Nanobody design against the phage gp6-like head-tail connector protein

Target sequence: MVNLNNSPVSLEEFKQHLRIFHDMQDSNLTTMLLAAVGSVEKFTGVDFAVDYKDNVPYQLKAAILLTAGRLFENPTDAMDGIPTVAQNLIRDFRWEK

Starting nanobody, numbered sequentially rather than by an antibody scheme: QVQLVETGGGSVQAGDSLTLSCAASERTLDNYIMGWYRQVPGKEREPVAALFVRSGKTNYADSVEGRFTISRDNAKNTMYLRMSSLKPEDTAVYYCAAKDLLNPPSGFDYWGQGTQVTVSS

In silico complex, binder last:
């Protein structure tokens, strides 16, 4: 199970991506980040807590950041999984491809 | 270089069970996805099931979920596909394959030679 301690993208990495330099939204940002990790796990079939450990490819990290960033910018957007750019970046990481 | 060899194919009746085996060379495949694909002549090769070697997490195509079970014996470096409740539409050449998790190519890195499964009515 992925949590902040084993997340492939840290909360600090996500905050840097958003250019947020304070801690006042950390709880909300954590929720968005972990939801994005879950969405990328669903898209690929991987288990980030085990499959990659400390060796997560940059394409997967980027897809997580793009997905979490979309949640932050568009919290009420009805989305079909992860952004198209993220899907294209990590398509070869999917179990069936 | 990983070599994959399928065995266990054959002809069976609808409703029967059959288990395919995929023996891998002596190399460790911890950072790989291993899976089964099938192809009917004139059609594209389609995914059947896959296993993430490190986590053991399994994934199945909708058409086989609940009927097929993928597993792996780490000690023997062998992957299995247990097929039950076989239907004529399961008739195909079955391939095992392996793909690097860290830097996956388009498609799979390694493929076996294939083994024929034929299911008669």
């Amino acid at each position: 199970m992925v949590n902040l301690n084993n997340s492939p993208v840290s909360l600090e990495e996500f905050k840097q991506h958003l250019r947020i330099f304070h801690d006042m939204q950390d709880s909300n940002l954590t929720t968005m980040l972990l939801a994005a990790v879950g969405s990328v796990e669903k898209f690929t079939g991987v288990d980030f807590a085990v499959d990659y450990k400390d060796n997560v490819p940059y394409q997967l990290k980027a897809a997580i950041l793009l997905t979490a960033g979309r949640l932050f910018e568009n919290p009420t957007d009805a989305m079909d999984g992860i952004p198209t750019v993220a899907q294209n970046l990590i398509r070869d990481f999917r179990w069936e491809k | 270089q990983v070599q994959l060899v399928e065995t266990g194919g054959g002809s069976v009746q609808a409703g029967d069970s059959l288990t395919l085996s995929c023996a891998a060379s002596e190399r460790t495949l911890d950072n790989y996805i291993m899976g089964w694909y099938r192809q009917v002549p004139g059609k594209e090769r389609e995914p059947v099931a896959a296993l993430f070697v490190r986590s053991g997490k399994t994934n199945y195509a909708d058409s086989v979920e609940g009927r097929f079970t993928i597993s792996r014996d780490n000690a023997k470096n062998t992957m299995y596909l247990r097929m039950s409740s076989l239907k004529p539409e399961d008739t195909a050449v079955y391939y095992c394959a392996a793909k690097d998790l860290l830097n996956p190519p388009s498609g799979f890195d390694y493929w076996g030679q294939g083994t024929q499964v034929t299911v008669s009515s």

All structures and outcomes here are computed predictions, and no binding has been measured.

Round 1. The starting nanobody, which is the first parent, receives Phe52→Ser in CDR2 and Leu101→Ile in CDR3. Phe52 lies against the target's Gly45, Val46, Asp51 and Trp95, while Leu101 touches target Tyr52 and hydrogen-bonds to it through the backbone. Predicted binding is improved, and this variant becomes the parent. Ser52 hydrogen-bonds to target Asp51, which Ile101 also reaches while keeping both links to Tyr52. The binder's Ser55 gains contact with target Asp47, and its Asn59 replaces Lys57 against target Gly45. A hydroxyl plausibly suits the aspartate better than a ring does, though either swap could account for the gain.

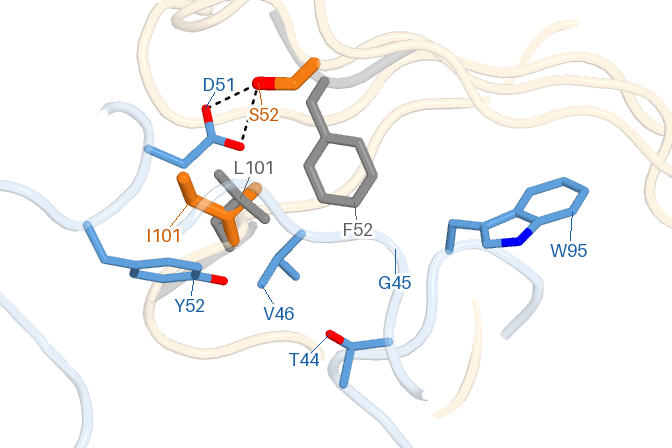
Phe52→Ser and Leu101→Ile near target Gly45, Val46, Asp51, Tyr52 and Trp95, with old side chains gray, new ones orange and target residues blue. Throughout, dashed lines are the polar contacts of just the one model drawn; the description keeps to bonds found in a majority of the models.

Round 2. Arg54→Glu changes a CDR2 residue that rests on the target's Val50 and Asp51. Predicted binding is much weaker, and the parent stays. The variant has no reliable placement on the target. The likely reason is the charge reversal, which puts a carboxylate beside an acidic loop.

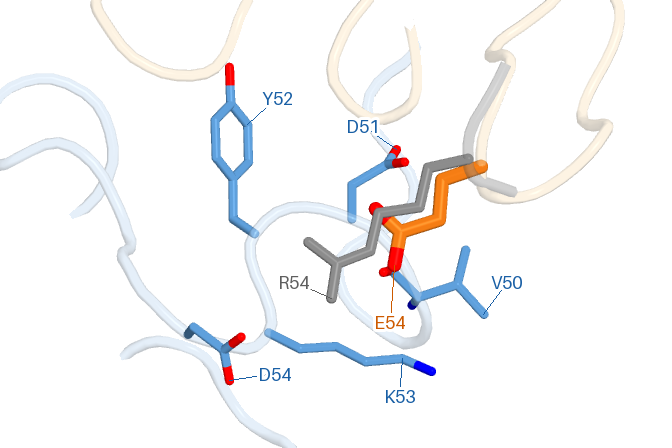
Arg54→Glu with target Val50, Asp51 and Asp54.

Round 3. Lys99→Met and Leu102→Phe both fall in CDR3. Lys99 hydrogen-bonds to the backbone of target Asp92 and Arg94, and Leu102 touches target Tyr52 and Asn55. The pair is expected to help, and both swaps pass into the new parent. Met99 gives up those bonds and lies against target Lys97, which gains hydrogen bonds from the backbone of binder Pro105 and Gly107. Phe102 keeps leucine's contacts and extends to target Pro57. Removing a positive charge near Lys97 may let the loop settle there, and a ring may cover the tyrosine and proline better, but the two effects cannot be separated.

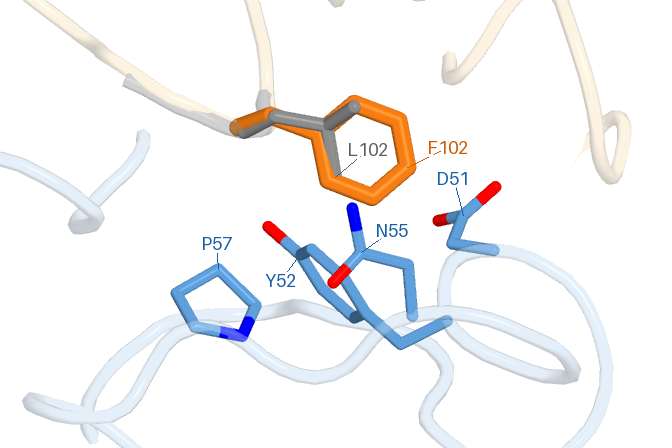
Leu102→Phe with target Tyr52, Asn55 and Pro57.

Round 4. The swaps are Lys57→Arg and Asn59→Lys, in CDR2. Lys57 hydrogen-bonds to the backbone of target Val46 and touches Asp47, while Asn59 bonds to the backbone of target Gly45 and packs against Gly45 and Trp95. The variant scores far below the parent and is dropped. No dependable complex emerges. Longer side chains may fit these backbone bonds poorly, even though the added positive charge might seem to suit the nearby acids.

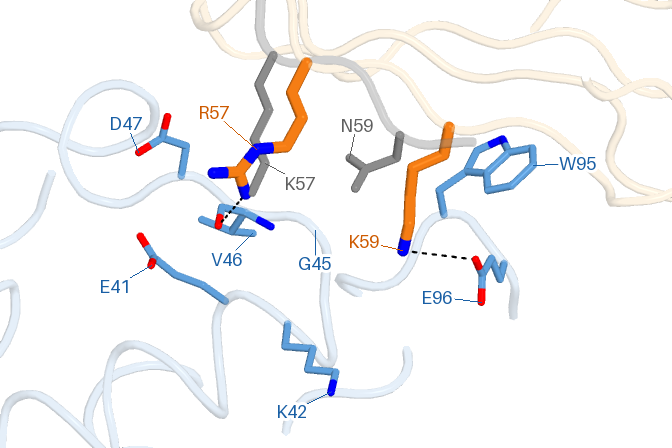
Lys57→Arg and Asn59→Lys with target Gly45, Val46, Asp47 and Trp95.

Round 5. Asn59→Tyr is combined with Ser106→Arg. Asn59 sits against target Gly45 and Trp95, whereas Ser106 in CDR3 only grazes target Asp92 and Lys97. Predicted binding is reduced, so neither swap is kept. Tyr59 preserves asparagine's contacts, Arg106 finds no lasting partner, and binder Pro105 picks up target Asp92. However, binder Ser55 and Lys57 both lose target Asp47, and Lys57 loses its bond to Val46. The larger ring may be nudging CDR2 away, although the arginine could also contribute.

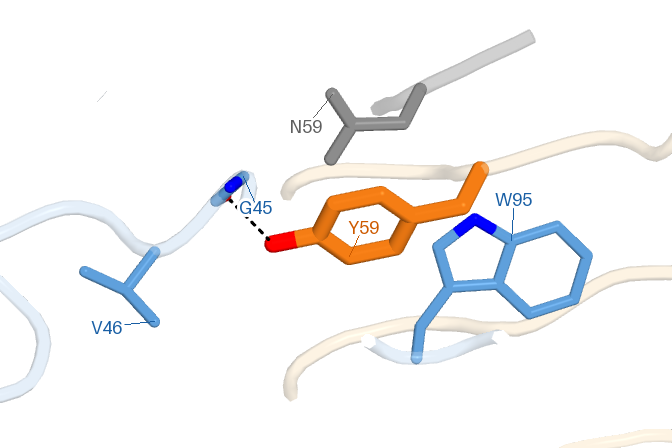
Asn59→Tyr with target Gly45, Val46 and Trp95.

Round 6. Ile101→Leu and Phe102→Leu restore two starting residues. Ile101 touches target Asp51 and Tyr52, and Phe102 covers target Tyr52, Asn55 and Pro57. Against the parent, predicted binding is greatly reduced, and the variant is set aside. Its position on the target is uncertain. Lost packing around Tyr52 may contribute, but the starting design docks with both leucines, so their effect seems to depend on the surrounding sequence.

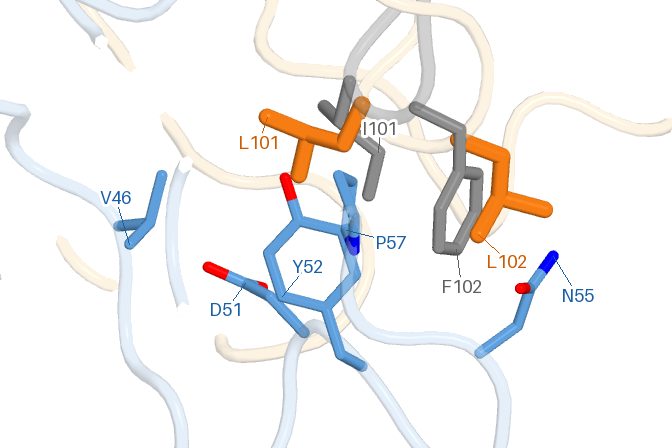
Ile101→Leu and Phe102→Leu with target Asp51, Tyr52, Asn55 and Pro57.

Round 7. Lys57→Tyr in CDR2 comes with Pro104→Arg in CDR3. Lys57 engages target Val46 and Asp47, and Pro104 rests on the target's helical Asp92 and Phe93. Together the swaps are expected to hurt badly, and the parent stands. The prediction settles on no clear arrangement. Tyrosine removes a positive charge beside an aspartate, and arginine removes a rigid ring beside a phenylalanine, so either may be responsible.

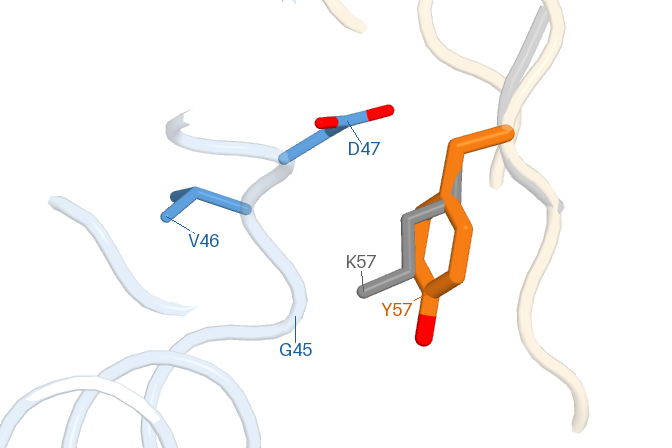
Lys57→Tyr with target Gly45, Val46 and Asp47, the variant laid onto the parent's pose.

Round 8. Gly107→Gln adds a side chain to a CDR3 residue whose backbone hydrogen-bonds to target Lys97. By the score the variant is far inferior, and glycine stays. No reliable binding mode remains. Glutamine could in principle make the same backbone bond, so the problem is probably a lack of room or a loop shape that needs glycine's flexibility.

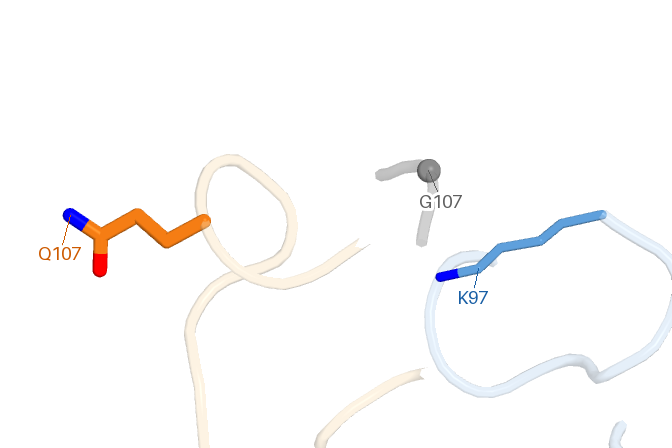
Gly107→Gln with target Lys97, the variant laid onto the parent's pose.

Round 9. Ala50→Tyr is paired with Phe102→Leu. Ala50 in CDR2 touches target Trp95, and Phe102 spans target Tyr52, Asn55 and Pro57. Predicted binding is far weaker than the parent's, and both swaps are discarded. The complex cannot be modelled with confidence. Tyrosine may take up the space Trp95 needs, but Leu102 also appears in round 6, so the loss cannot be assigned to position 50 alone.

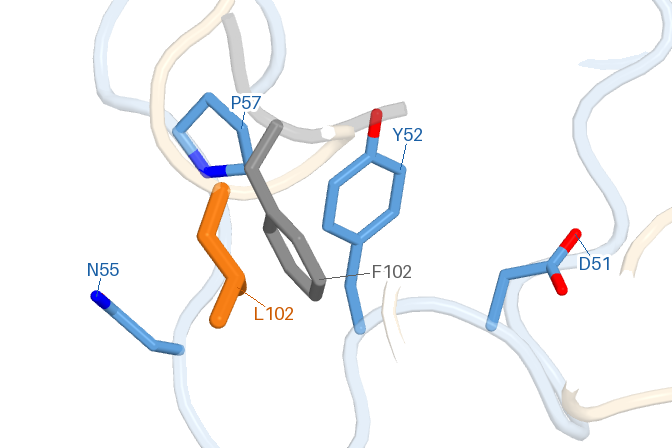
Phe102→Leu with target Tyr52, Asn55 and Pro57.

Round 10. This round makes Ser55→Ile and Gly107→Leu. Binder Ser55 touches target Asp47 and Val50 and hydrogen-bonds to Asp51 through both side chain and backbone, while Gly107 bonds to target Lys97. The result scores well below the parent, which is retained. There is no trustworthy pose to inspect. Isoleucine cannot replace the hydroxyl's bond, and leucine may disturb position 107 as glutamine appears to.

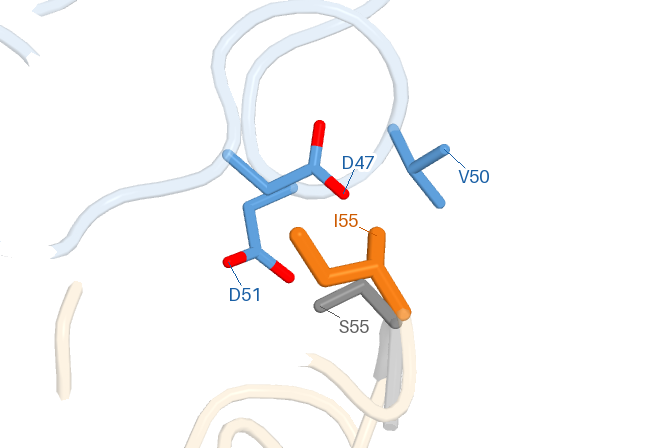
Ser55→Ile with target Asp47, Val50 and Asp51, the variant laid onto the parent's pose.

Round 11. Pro105→Leu and Phe108→Glu alter two CDR3 neighbors of target Lys97. Pro105 hydrogen-bonds to it through the backbone, and Phe108 packs against it. These swaps are expected to hurt severely and are not carried forward. The nanobody finds no convincing placement. Glutamate might seem a good partner for lysine, but losing the aromatic surface, the proline's stiffness or both probably matters more.

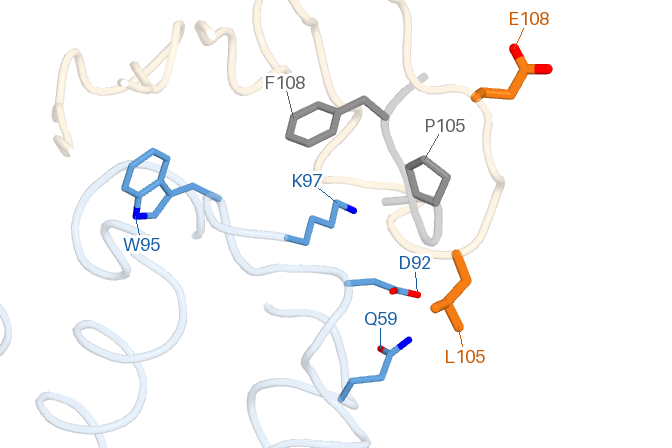
Pro105→Leu and Phe108→Glu with target Asp92, Trp95 and Lys97, the variant laid onto the parent's pose.

Round 12. Ser55→His and Asn59→Ser are made in CDR2. Ser55 hydrogen-bonds to target Asp51, and Asn59 to the backbone of target Gly45. Predicted binding is sharply reduced, leaving the parent in place. The docking is too uncertain to yield contacts. Both replacements are polar, but histidine may be too large for its site and serine too short to reach Gly45.

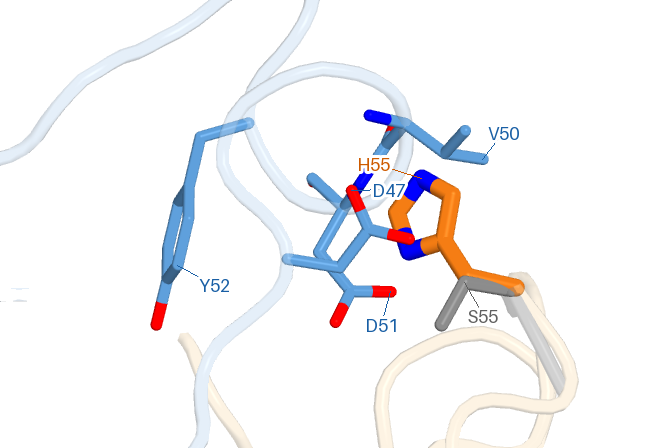
Ser55→His with target Asp47, Val50 and Asp51, the variant laid onto the parent's pose.

Round 13. Asn59→Leu accompanies Gly107→Trp. Asn59 bonds to target Gly45 and touches Trp95, and Gly107 bonds to target Lys97. The parent is far superior by the score and remains. Leu59 still packs on Gly45 and Trp95 but makes no hydrogen bond, and Trp107 only brushes Lys97. Binder Ser55 also loses its side-chain bond to target Asp51, and Lys57 its contact with Asp47. The loss of polar links in both loops probably explains the drop.

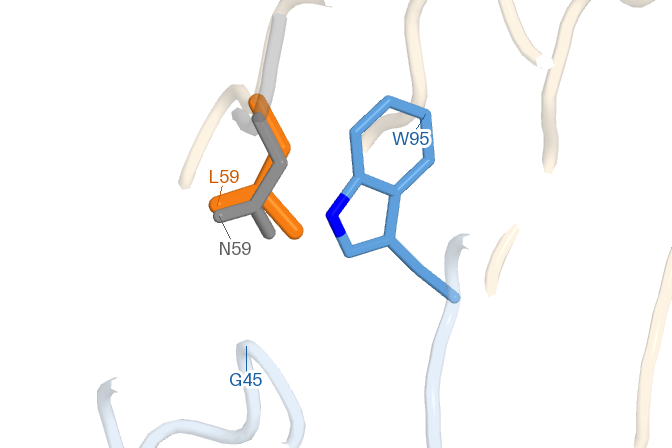
Asn59→Leu with target Gly45 and Trp95.

Round 14. Ser52→Leu and Pro105→Glu change one residue each in CDR2 and CDR3. Ser52 hydrogen-bonds to target Asp51, and the backbone of Pro105 to target Lys97. Predicted binding is much weaker, so the parent carries on. No well-defined complex is found. Leucine offers the aspartate no hydrogen bond, while glutamate may loosen CDR3 and brings a negative charge near target Asp92.

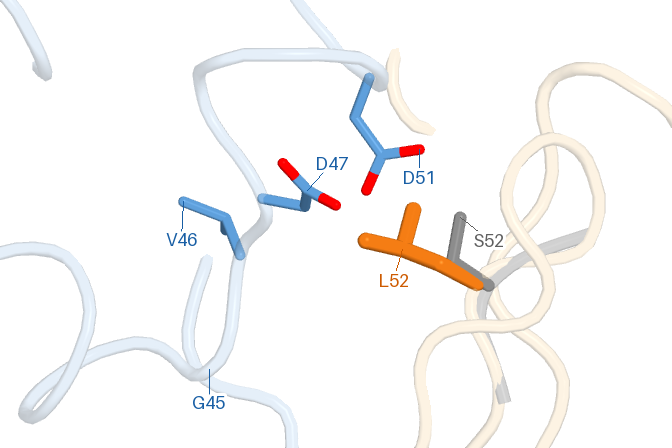
Ser52→Leu with target Gly45, Val46, Asp47 and Asp51, the variant laid onto the parent's pose.

Round 15. Gly107→Glu puts an acid at the position whose backbone bonds to target Lys97. It scores far below the parent and is not adopted. The pose is unreliable, with no evidence of a salt bridge. Neutral, hydrophobic and acidic replacements all appear in much poorer variants, which suggests that having any side chain here is the difficulty.

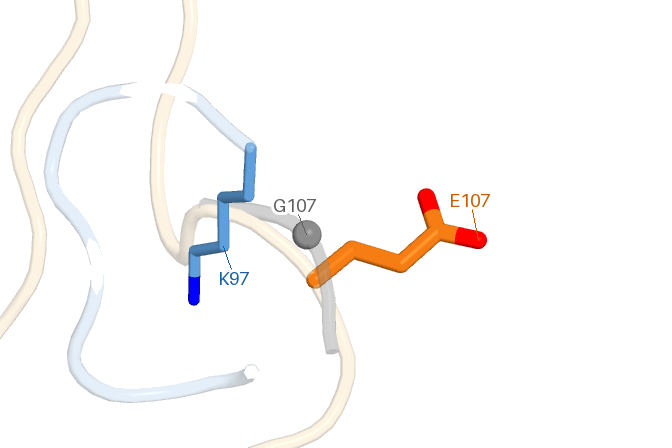
Gly107→Glu with target Lys97, the variant laid onto the parent's pose.

Round 16. Ser52→Ile and Arg54→Ser replace two CDR2 partners of target Asp51. Ser52 hydrogen-bonds to this aspartate, and Arg54 to its backbone. A large loss of binding is predicted, and the parent is kept. The variant has no credible docked position. Removing both a hydroxyl and a positive charge probably leaves Asp51 poorly matched, in line with rounds 2 and 14.

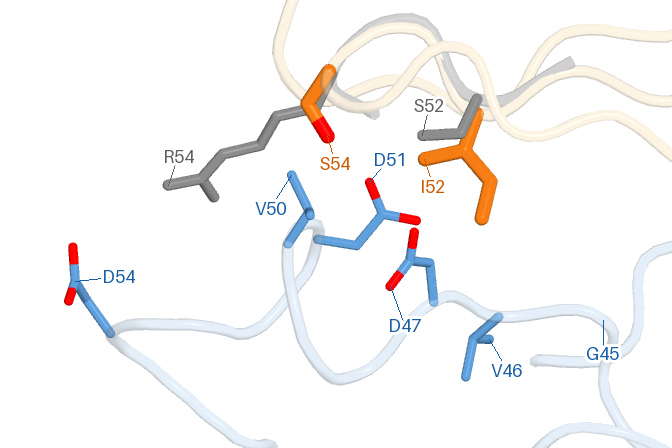
Ser52→Ile and Arg54→Ser with target Asp47, Val50 and Asp51, the variant laid onto the parent's pose.

Round 17. Ile101→Phe changes the residue that packs on target Asp51 and Tyr52 and bonds to Tyr52 through its backbone. The swap is expected to hurt considerably, and isoleucine stays. The predicted complex is too doubtful to show new contacts. A rigid ring may simply not fit a site that accommodates isoleucine and, in the starting design, leucine.

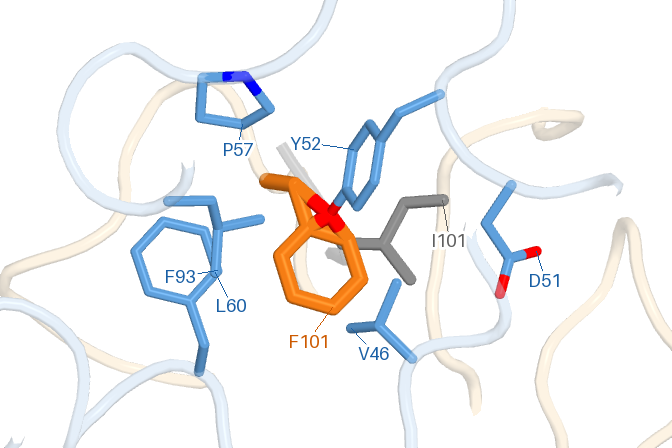
Ile101→Phe with target Val46, Asp51, Tyr52 and Phe93.

Round 18. Asp100→Asn removes a charge from a CDR3 residue that has no steady contact with the target. Predicted binding is stronger, and the variant becomes the parent. Asn100 makes no steady contact either, so contacts do not explain the gain. The neutral amide may reduce repulsion from the target's acidic residues or help shape the loop.

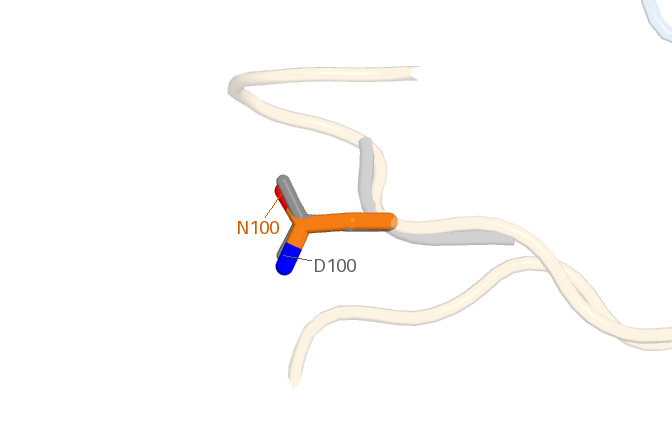
Asp100→Asn, with no target residue close enough to be drawn.

The best design is the round 18 variant, carrying Phe52→Ser, Lys99→Met, Asp100→Asn, Leu101→Ile and Leu102→Phe. It scores far above the starting nanobody, and its interface is predicted with confidence.

Final sequence: QVQLVETGGGSVQAGDSLTLSCAASERTLDNYIMGWYRQVPGKEREPVAALSVRSGKTNYADSVEGRFTISRDNAKNTMYLRMSSLKPEDTAVYYCAAMNIFNPPSGFDYWGQGTQVTVSS

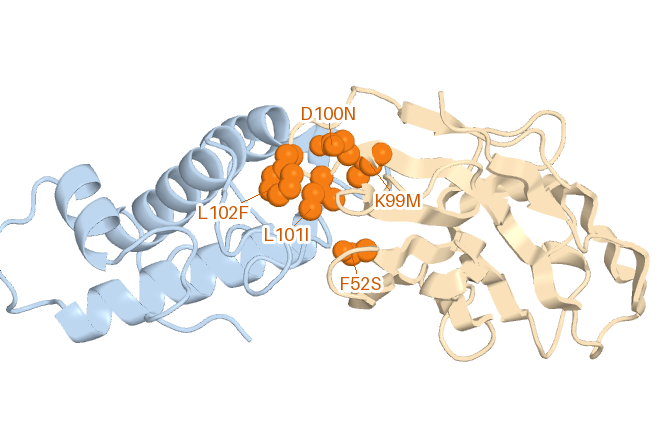
The whole final complex, with the target pale blue, the binder pale orange and the side chains that differ from the start shown as orange spheres.

Along the target's acidic loop from Gly45 to Asp51, the predictions favor hydrogen-bond donors in CDR2. Small hydroxyls at binder positions 52 and 55 and an arginine at 54 serve target Asp51. Binder Lys57 and Asn59 bond to the loop's backbone, and Ser55 and Lys57 also meet target Asp47. For target Tyr52 and its neighbors, the preferred CDR3 pair is a branched aliphatic residue at 101 and an aromatic at 102, preceded by a neutral asparagine at 100.

At the target's C-terminal end, Trp95 is met by the binder's small Ala50, by Asn59 and by the framework residues Tyr37 and Pro47, which are never varied. Binder Pro104 rests on target Asp92 and Phe93. Target Lys97 packs against uncharged Met99 and Phe108 and bonds to the backbone of Pro105 and Gly107.

The clearest things to avoid, each predicted from a single swap, are an acid at binder position 54, an aromatic ring at 101 and a side chain at 107. Paired swaps argue less firmly against bulk at 50, 52 and 55, and against replacing Lys57, Asn59, Phe102, Phe108 or either CDR3 proline.